The target is adenosylmethionine decarboxylase from a Thermodesulfobacteriota bacterium, possibly a single domain of it.

Target sequence: MEGKTLLVNIYNVLPELLSSDEIVKLLLIRTIEAADMTPVLHTLQIAHFPIPVKDKGFRGEYGLSAGIVLIESHVYIHTWPEKNYMRYEMSSCKDFGEKKVLNVLKTILGNKIKIEYQAIPWEIKNE

Starting antibody Fv, numbered sequentially along each chain: VH: EVQLQQSGPELVRPGASMKISCKASGYISIFDSMNWVKQSHGKNLEWIGLIYRDFDFISYNQKFKGKATLTVDKSSSTAYMELLSLTSEDSAVYYCAREVYDQDSGTYLAYWGQGTTLTVSS VL: QAVVTQESALTTSPGETVTLTCRSSTGAITESNDLNWVQEKPDHLFTGLIGGTSHRIPGVPARFSGSLIGDKAALTITGAQTEDEAIYFCALFIGAHLVFGGGTKLTVL

Backbone model:
Amino acid sequence: MEGKTLLVNIYNVLPELLSSDEIVKLLLIRTIEAADMTPVLHTLQIAHFPIPVKDKGFRGEYGLSAGIVLIESHVYIHTWPEKNYMRYEMSSCKDFGEKKVLNVLKTILGNKIKIEYQAIPWEIKNE
Amino acid sequence: EVQLQQSGPELVRPGASMKISCKASGYISIFDSMNWVKQSHGKNLEWIGLIYRDFDFISYNQKFKGKATLTVDKSSSTAYMELLSLTSEDSAVYYCAREVYDQDSGTYLAYWGQGTTLTVSS
Amino acid sequence: QAVVTQESALTTSPGETVTLTCRSSTGAITESNDLNWVQEKPDHLFTGLIGGTSHRIPGVPARFSGSLIGDKAALTITGAQTEDEAIYFCALFIGAHLVFGGGTKLTVL
Repeated sequence: MEGKTLLVNIYNVLPELLSSDEIVKLLLIRTIEAADMTPVLHTLQIAHFPIPVKDKGFRGEYGLSAGIVLIESHVYIHTWPEKNYMRYEMSSCKDFGEKKVLNVLKTILGNKIKIEYQAIPWEIKNE
Repeated sequence: EVQLQQSGPELVRPGASMKISCKASGYISIFDSMNWVKQSHGKNLEWIGLIYRDFDFISYNQKFKGKATLTVDKSSSTAYMELLSLTSEDSAVYYCAREVYDQDSGTYLAYWGQGTTLTVSS
Repeated sequence: QAVVTQESALTTSPGETVTLTCRSSTGAITESNDLNWVQEKPDHLFTGLIGGTSHRIPGVPARFSGSLIGDKAALTITGAQTEDEAIYFCALFIGAHLVFGGGTKLTVL
């Protein structure tokens, strides 16, 4: 069984998009559809940073981390609004169109974003 | 063939609330969203918001936060919009419109309900 | 708040080519805005025509085409017909939000 992990670095993103639960959820929904994947709906999670506790924790950086489980594996996002930057990761044991996923990112985040990406193949042996 | 059937016209008093239904028939993807649109004076269209049936996702136009509440009944594929604290300014025709996403062609406002006329009068 | 502007009215004749335009106050309309065109005929009959700037929704006659021209979006009707008399709205996606233009009343005489 073969699979791949698509890793995407996204630069030049407007900070208000990177701080928006709405935008990040929409990115997950539309990229899952574009890749023809099957989400496990109740597993959608979002965390906001910094965590609101007395502990200052990690250097005051802001953003959100969101993900959802797929029957075929997972998709995750983490944002850095202060750096105009986001990471997107989709991993799947089912093949998918990388360009279709990237097009969704451009459509939602705007055509001025800069994308760098890598697809890393993997294999499950002993089948 | 997706068809959208809205509830019938309503005449209500100021200060009341009311709920409009939009039932979808035919196949519905979990990736489709239902949009709500207000048409004033027979011409101006304003987007109210959208809701997904199966995802925990609702988005509102800021102008309608506190005025409109969007819900969905997943088992019947029926979307609802509740309008609160009605005034004469809320008199309009309200539509549900199904947004379809196609990875090659983008986003379509492909299917529209027949509209629900709301008249707010004393 | 984005304001989307369309011609208020246009008149054409059967067989002529007419172009309706759509402009945003926030800047040039681009492919990322997934520009839609929607037709309203009498008795509140709304039908989607174009999505993704230029893609005809299945069943829409080939005389309808969408494009970007300069900073604007355009709906072109090549060989207008009397049944094309309607109000035409453009709809612009800005993030997850949707903004409609004011609508163009097209008269075909």

All structures and binding changes here come from a computational model's assessment of each variant, and none is measured.

The first design carries light-chain S32T in CDR-L1, and predicted affinity is essentially unchanged. Serine rests against target Thr107, while threonine lies against target Lys106 and has a backbone hydrogen bond to Thr107. The extra methyl group seems to fit beside this helix without adding much, so serine stays.

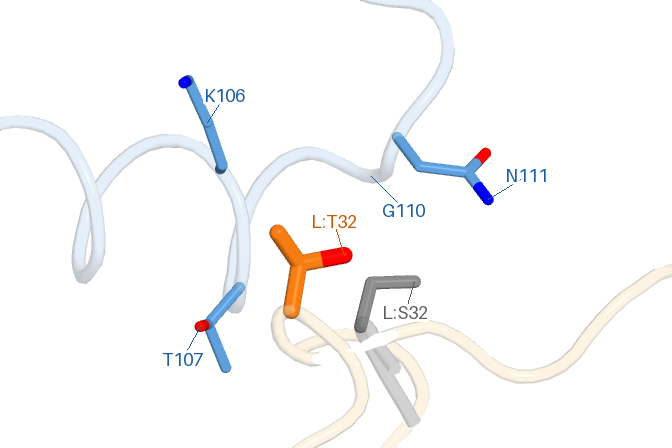
Light-chain S32T near target Lys106 and Thr107, with the old side chain gray, the new one orange and target residues blue. Only one of the repeated predictions is pictured each time, with dashes for its possible hydrogen bonds; some don't hold up in repeat predictions, and the text doesn't count them.

Heavy-chain F55L, in CDR-H2, is computed to be strongly unfavorable. Phenylalanine covers a hydrophobic patch formed by target Ile29, Pro39 and Leu41. The leucine variant cannot be placed reliably on the target, so its contacts are unknown. Leucine is also nonpolar, which suggests that the patch needs the breadth of a ring, and phenylalanine is retained.

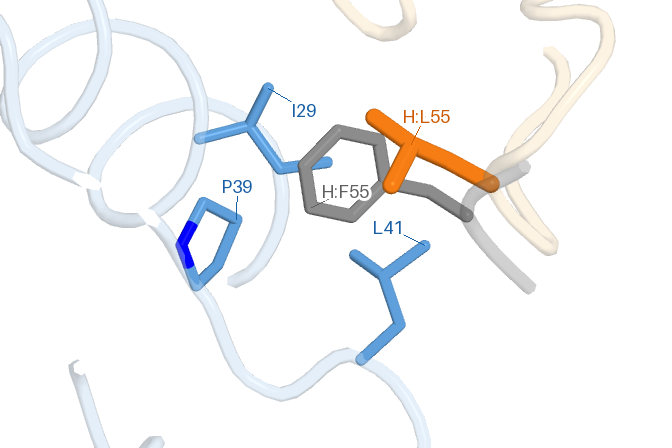
Heavy-chain F55L beside target Ile29, Pro39 and Leu41.

With heavy-chain E99Q in CDR-H3, the modelled interaction holds steady. Glutamate forms a salt bridge with target Arg30, which the neutral glutamine only grazes, and light-chain Thr30 loses its contact with target Asn111. This charge pair appears dispensable, but the starting design remains the best design so far.

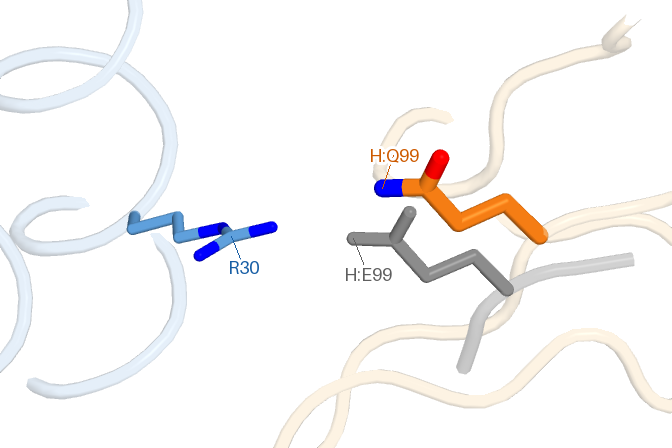
Heavy-chain E99Q next to target Arg30.

Combining heavy-chain F55L with light-chain S32Y gives much lower predicted affinity. The original residues touch the hydrophobic patch and target Thr107 respectively, but the double mutant yields no dependable structure for comparison. F55L alone already causes a large drop, so the tyrosine's effect cannot be judged. Neither mutation is kept.

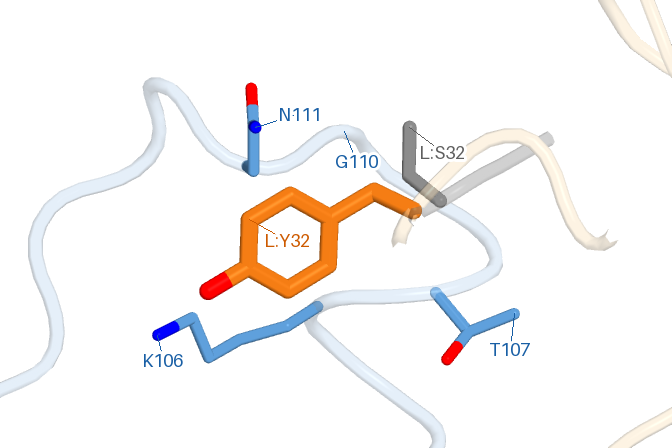
Light-chain S32Y, overlaid on the earlier design's pose, near target Lys106, Thr107 and Asn111.

Next comes heavy-chain I28T in CDR-H1, and the modelled interaction gets stronger. Neither side chain is in lasting contact with the target. Elsewhere, heavy-chain Gln103 gains a hydrogen bond to target Lys100, and light-chain Ser32 gains contact with target Lys106 and a backbone hydrogen bond to target Thr107. Light-chain His97 loses its hydrogen bond to target Glu22. The smaller, more polar residue may act indirectly, through how the loops settle. I28T is carried forward.

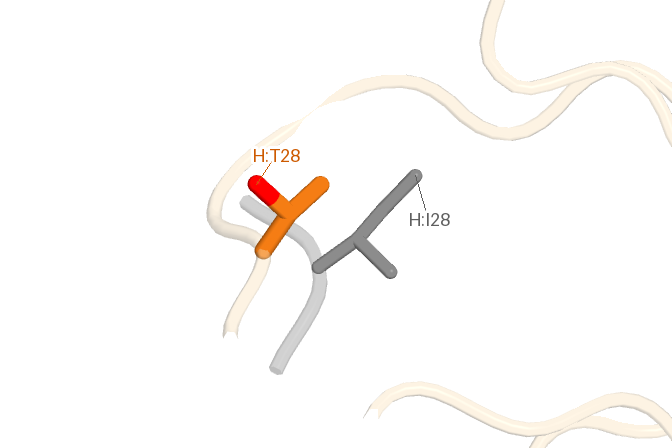
Heavy-chain I28T, with no target residue close enough to draw.

Adding light-chain E31D in CDR-L1 is computed to be neutral. The mutation shortens the side chain and preserves its negative charge, and neither version consistently reaches the target. Glutamate stays.

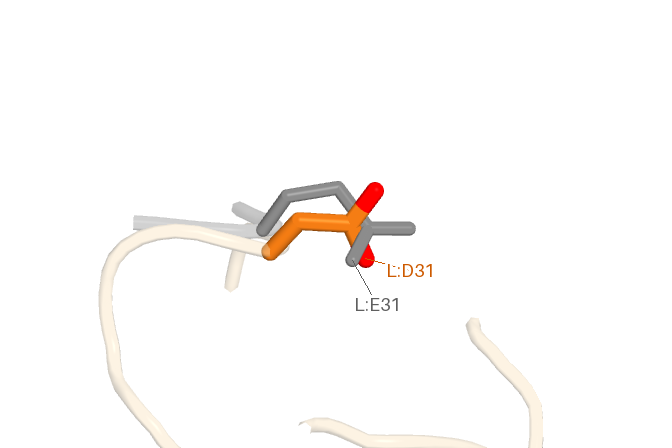
Light-chain E31D, with no target residue in drawing range.

For heavy-chain Q103I in CDR-H3, predicted affinity is lower than for the best design so far. Glutamine hydrogen-bonds to the backbone of target Glu33 and makes two hydrogen bonds with target Lys100. Isoleucine leans against Lys100 and keeps only the backbone bond to it. Nonpolar contact apparently cannot replace the amide's bonds, and the mutation is dropped.

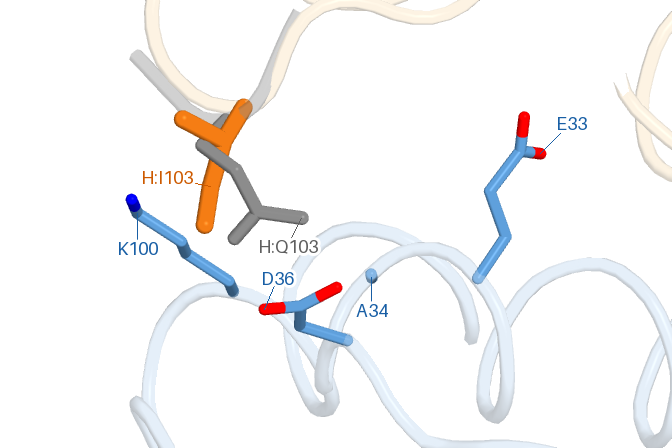
Heavy-chain Q103I among target Glu33, Ala34, Asp36 and Lys100.

When heavy-chain F57Y in CDR-H2 is paired with heavy-chain Y101W in CDR-H3, the modelled interaction gets much weaker. Tyrosine at 57 meets target Glu22, Lys25, Leu26 and Ile29 just as phenylalanine does, and either ring at 101 lies on target Glu33 and Ala34. The contacts therefore do not explain the loss. Both side chains grow, but neither can be singled out, and both mutations are discarded.

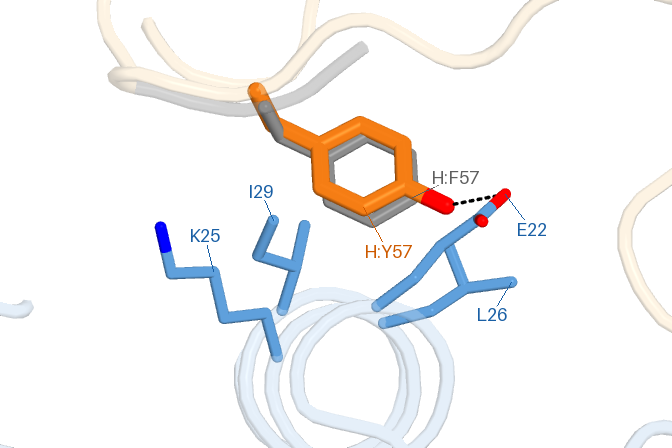
Heavy-chain F57Y against target Glu22, Lys25, Leu26 and Ile29.

Heavy-chain D54L, in CDR-H2, is computed to be favorable. Aspartate hardly reaches target Leu41, whereas leucine settles against it. Heavy-chain Asp56 also gains a salt bridge with target Lys25, and light-chain Ala96 comes into contact with target Glu22. Replacing a charge with a nonpolar group probably suits this edge of the hydrophobic patch. D54L joins I28T in the best design so far.

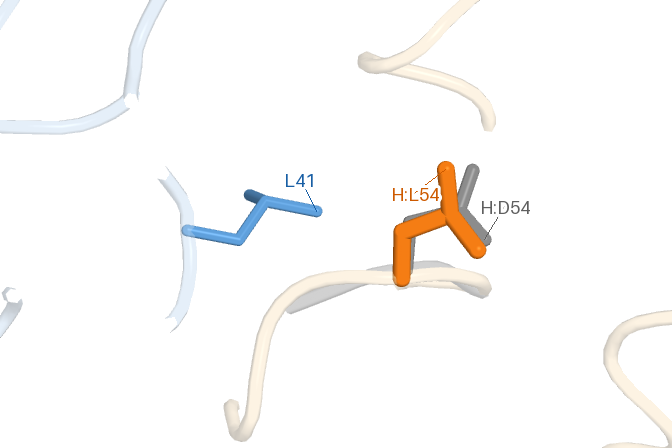
Heavy-chain D54L beside target Leu41.

The next design adds heavy-chain S105T and A110V, both in CDR-H3, and predicted affinity is higher. Neither position has a stable target contact before or after. Heavy-chain Tyr52 and Tyr101, however, gain contacts with target Leu26 and Lys100 respectively, and heavy-chain Gln103 moves a hydrogen bond from the backbone of target Ala34 to that of Glu33. The beta-branched side chains may adjust the loop's shape, though their contributions cannot be separated. Both are carried forward.

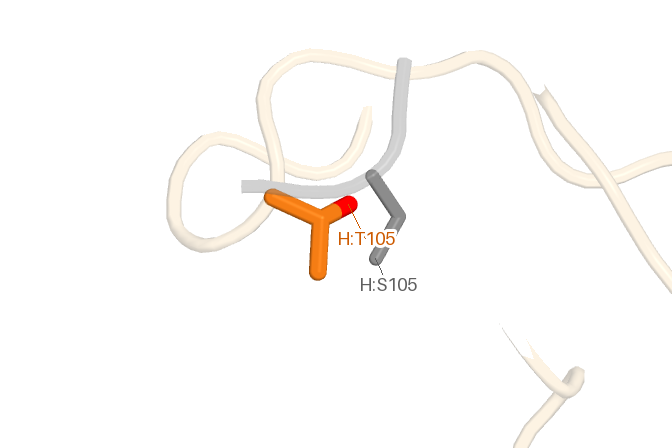
Heavy-chain S105T, with no target residue near enough to show.

With heavy-chain Y52E in CDR-H2, the modelled interaction gets weaker. Tyrosine lies across target Leu26 and Ile29 and hydrogen-bonds to target Arg30, while glutamate keeps only the Ile29 contact. Its neighbors rearrange too: heavy-chain Ser33 picks up a hydrogen bond to Arg30, but heavy-chain Phe55 trades target Pro39 for Leu44, and heavy-chain Asp56 loses both links to target Lys25. A carboxylate seems a poor substitute for the ring, even with an arginine nearby, so tyrosine stays.

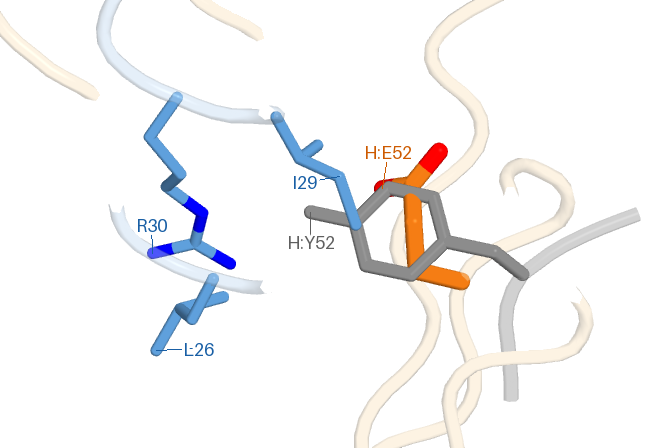
Heavy-chain Y52E near target Leu26, Ile29 and Arg30.

Light-chain T30H, in CDR-L1, leaves predicted affinity about level. Threonine both touches and hydrogen-bonds to target Asn111, and histidine keeps the contact without the bond. That bond to a target loop appears to matter little, and the mutation is not adopted.

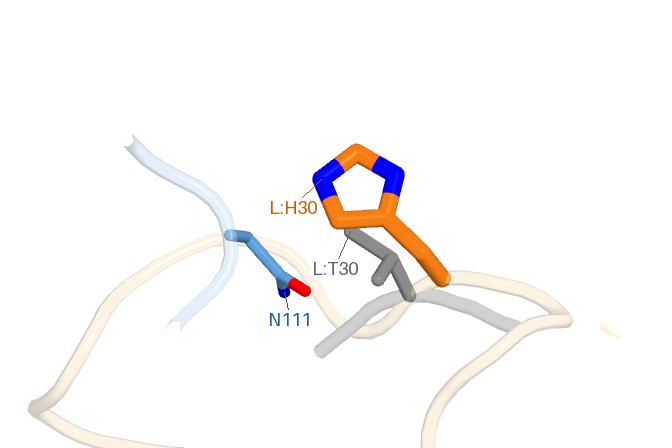
Light-chain T30H next to target Asn111.

Heavy-chain Y101S is computed to be highly unfavorable. Tyrosine spans target Glu33, Ala34 and Lys100, but the small serine reaches only Glu33. Heavy-chain Gln103 also loses hydrogen bonds to Lys100 and the Glu33 backbone, and light-chain Asp34 loses its salt bridge with target Arg30. The ring probably both bridges two target helices and supports the polar contacts around it. It is retained.

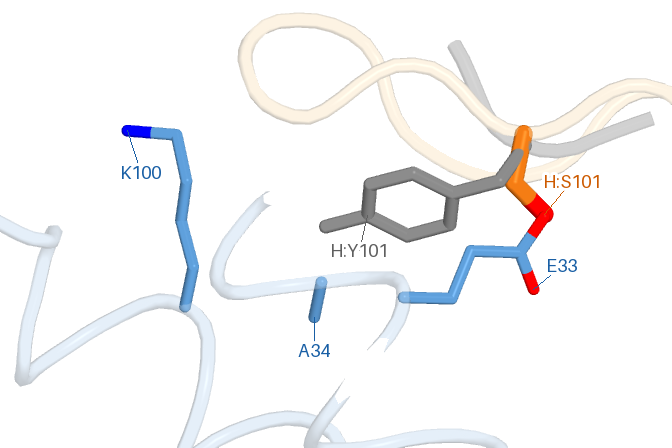
Heavy-chain Y101S facing target Glu33, Ala34 and Lys100.

After light-chain A96W in CDR-L3, the modelled interaction is about as strong as before. Alanine touches target Glu22, and tryptophan extends to target Ile23 as well. Light-chain Phe93 gains contact with target Thr107, but light-chain Ala28, Ser32 and Asn33 lose their hydrogen bonds to target Asn111. The gains and losses may cancel, and alanine stays.

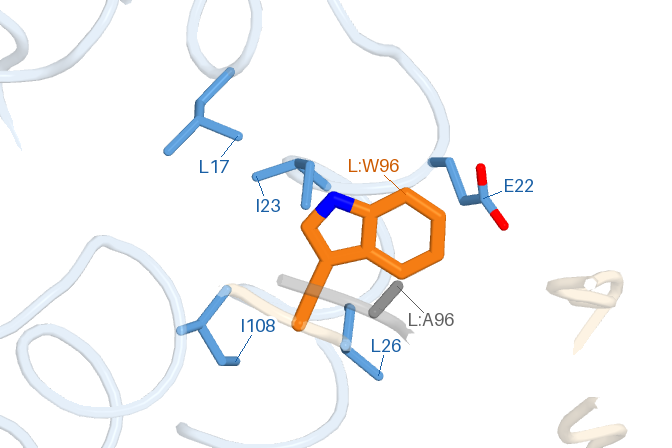
Light-chain A96W near target Glu22, Ile23 and Leu26.

Light-chain D34N, in CDR-L1, makes no clear difference to predicted affinity. Aspartate forms a salt bridge with target Arg30, whereas the uncharged asparagine has no persistent target contact. Heavy-chain Tyr101 also slips off target Lys100. As with heavy-chain E99Q, one acidic partner of Arg30 seems expendable. The mutation is set aside.

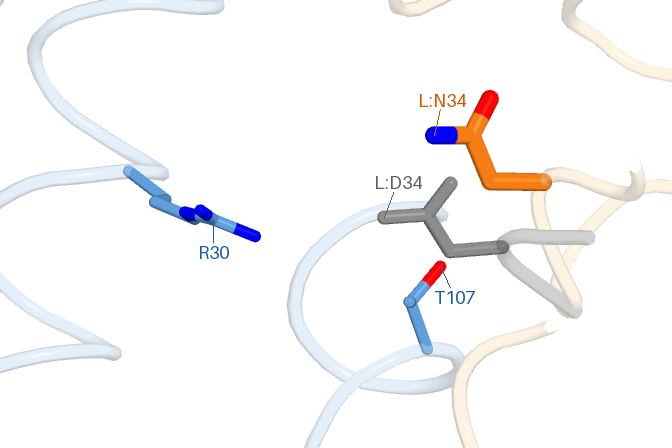
Light-chain D34N with target Arg30 and Thr107.

Heavy-chain F31R in CDR-H1 together with heavy-chain F57H makes predicted affinity far lower. Phenylalanine at 31 nestles among target Ile29, Ile32, Glu33 and Pro39, while arginine instead forms a salt bridge with target Asp36 and a hydrogen bond to the backbone of target Met37. Histidine at 57 keeps target Glu22, Leu26 and Ile29 but loses Lys25. Heavy-chain Leu54 and Phe55 both shift off target Leu41. The new polar bonds probably cannot repay the disrupted hydrophobic packing, although neither mutation is tested alone. Both are dropped.

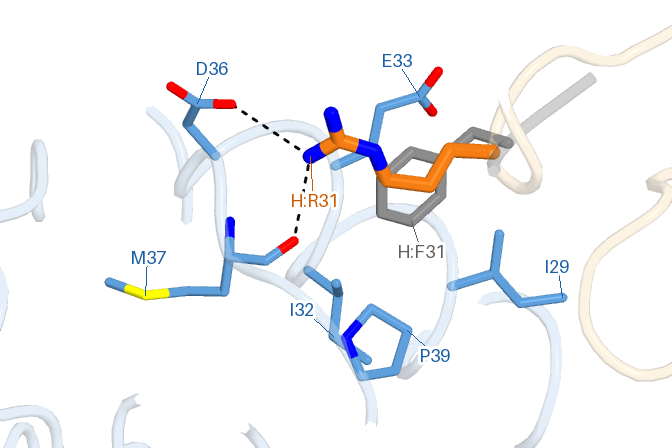
Heavy-chain F31R among target Ile29, Ile32, Glu33, Asp36, Met37 and Pro39.

The best design overall carries heavy-chain I28T, D54L, S105T and A110V with an unchanged light chain. Its predicted affinity is much higher than that of the starting design, and its interface is modelled with confidence.

Final sequences: VH: EVQLQQSGPELVRPGASMKISCKASGYTSIFDSMNWVKQSHGKNLEWIGLIYRLFDFISYNQKFKGKATLTVDKSSSTAYMELLSLTSEDSAVYYCAREVYDQDTGTYLVYWGQGTTLTVSS VL: QAVVTQESALTTSPGETVTLTCRSSTGAITESNDLNWVQEKPDHLFTGLIGGTSHRIPGVPARFSGSLIGDKAALTITGAQTEDEAIYFCALFIGAHLVFGGGTKLTVL

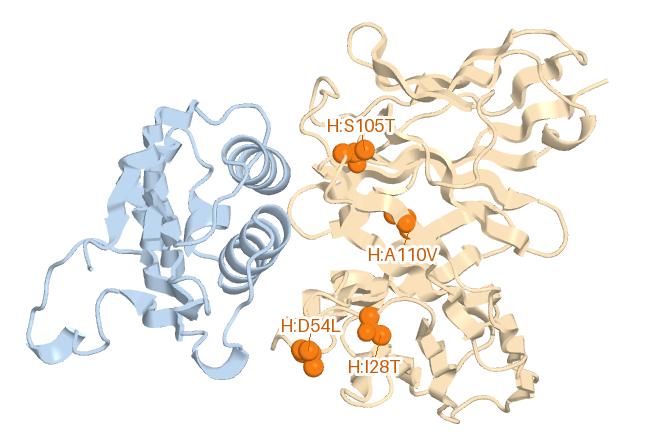
The final complex, with the target pale blue, the binder pale orange and side chains that differ from the start as orange spheres.

Against this target, the predictions favor broad nonpolar cover over target Leu26, Ile29, Pro39 and Leu41. Aromatic rings at heavy-chain Phe31, Tyr52, Phe55 and Phe57 supply it, with leucine preferred over aspartate at heavy-chain 54. Single mutations support the choices at 52, 54 and 55, while the evidence for 31 and 57 comes from paired changes. Between target Glu33 and Lys100, the predictions favor a tyrosine ring at heavy-chain 101 and a hydrogen-bonding glutamine at 103. Away from direct contact, they prefer heavy-chain Thr28 and the heavy-chain pair Thr105 and Val110.

The light-chain positions mutated singly appear tolerant, and either salt bridge to target Arg30 can be given up individually at little computed cost. The changes to avoid are replacing the central aromatic rings with smaller or charged side chains, enlarging heavy-chain 57 and 101 together, and trading the amide at heavy-chain 103 for a nonpolar group.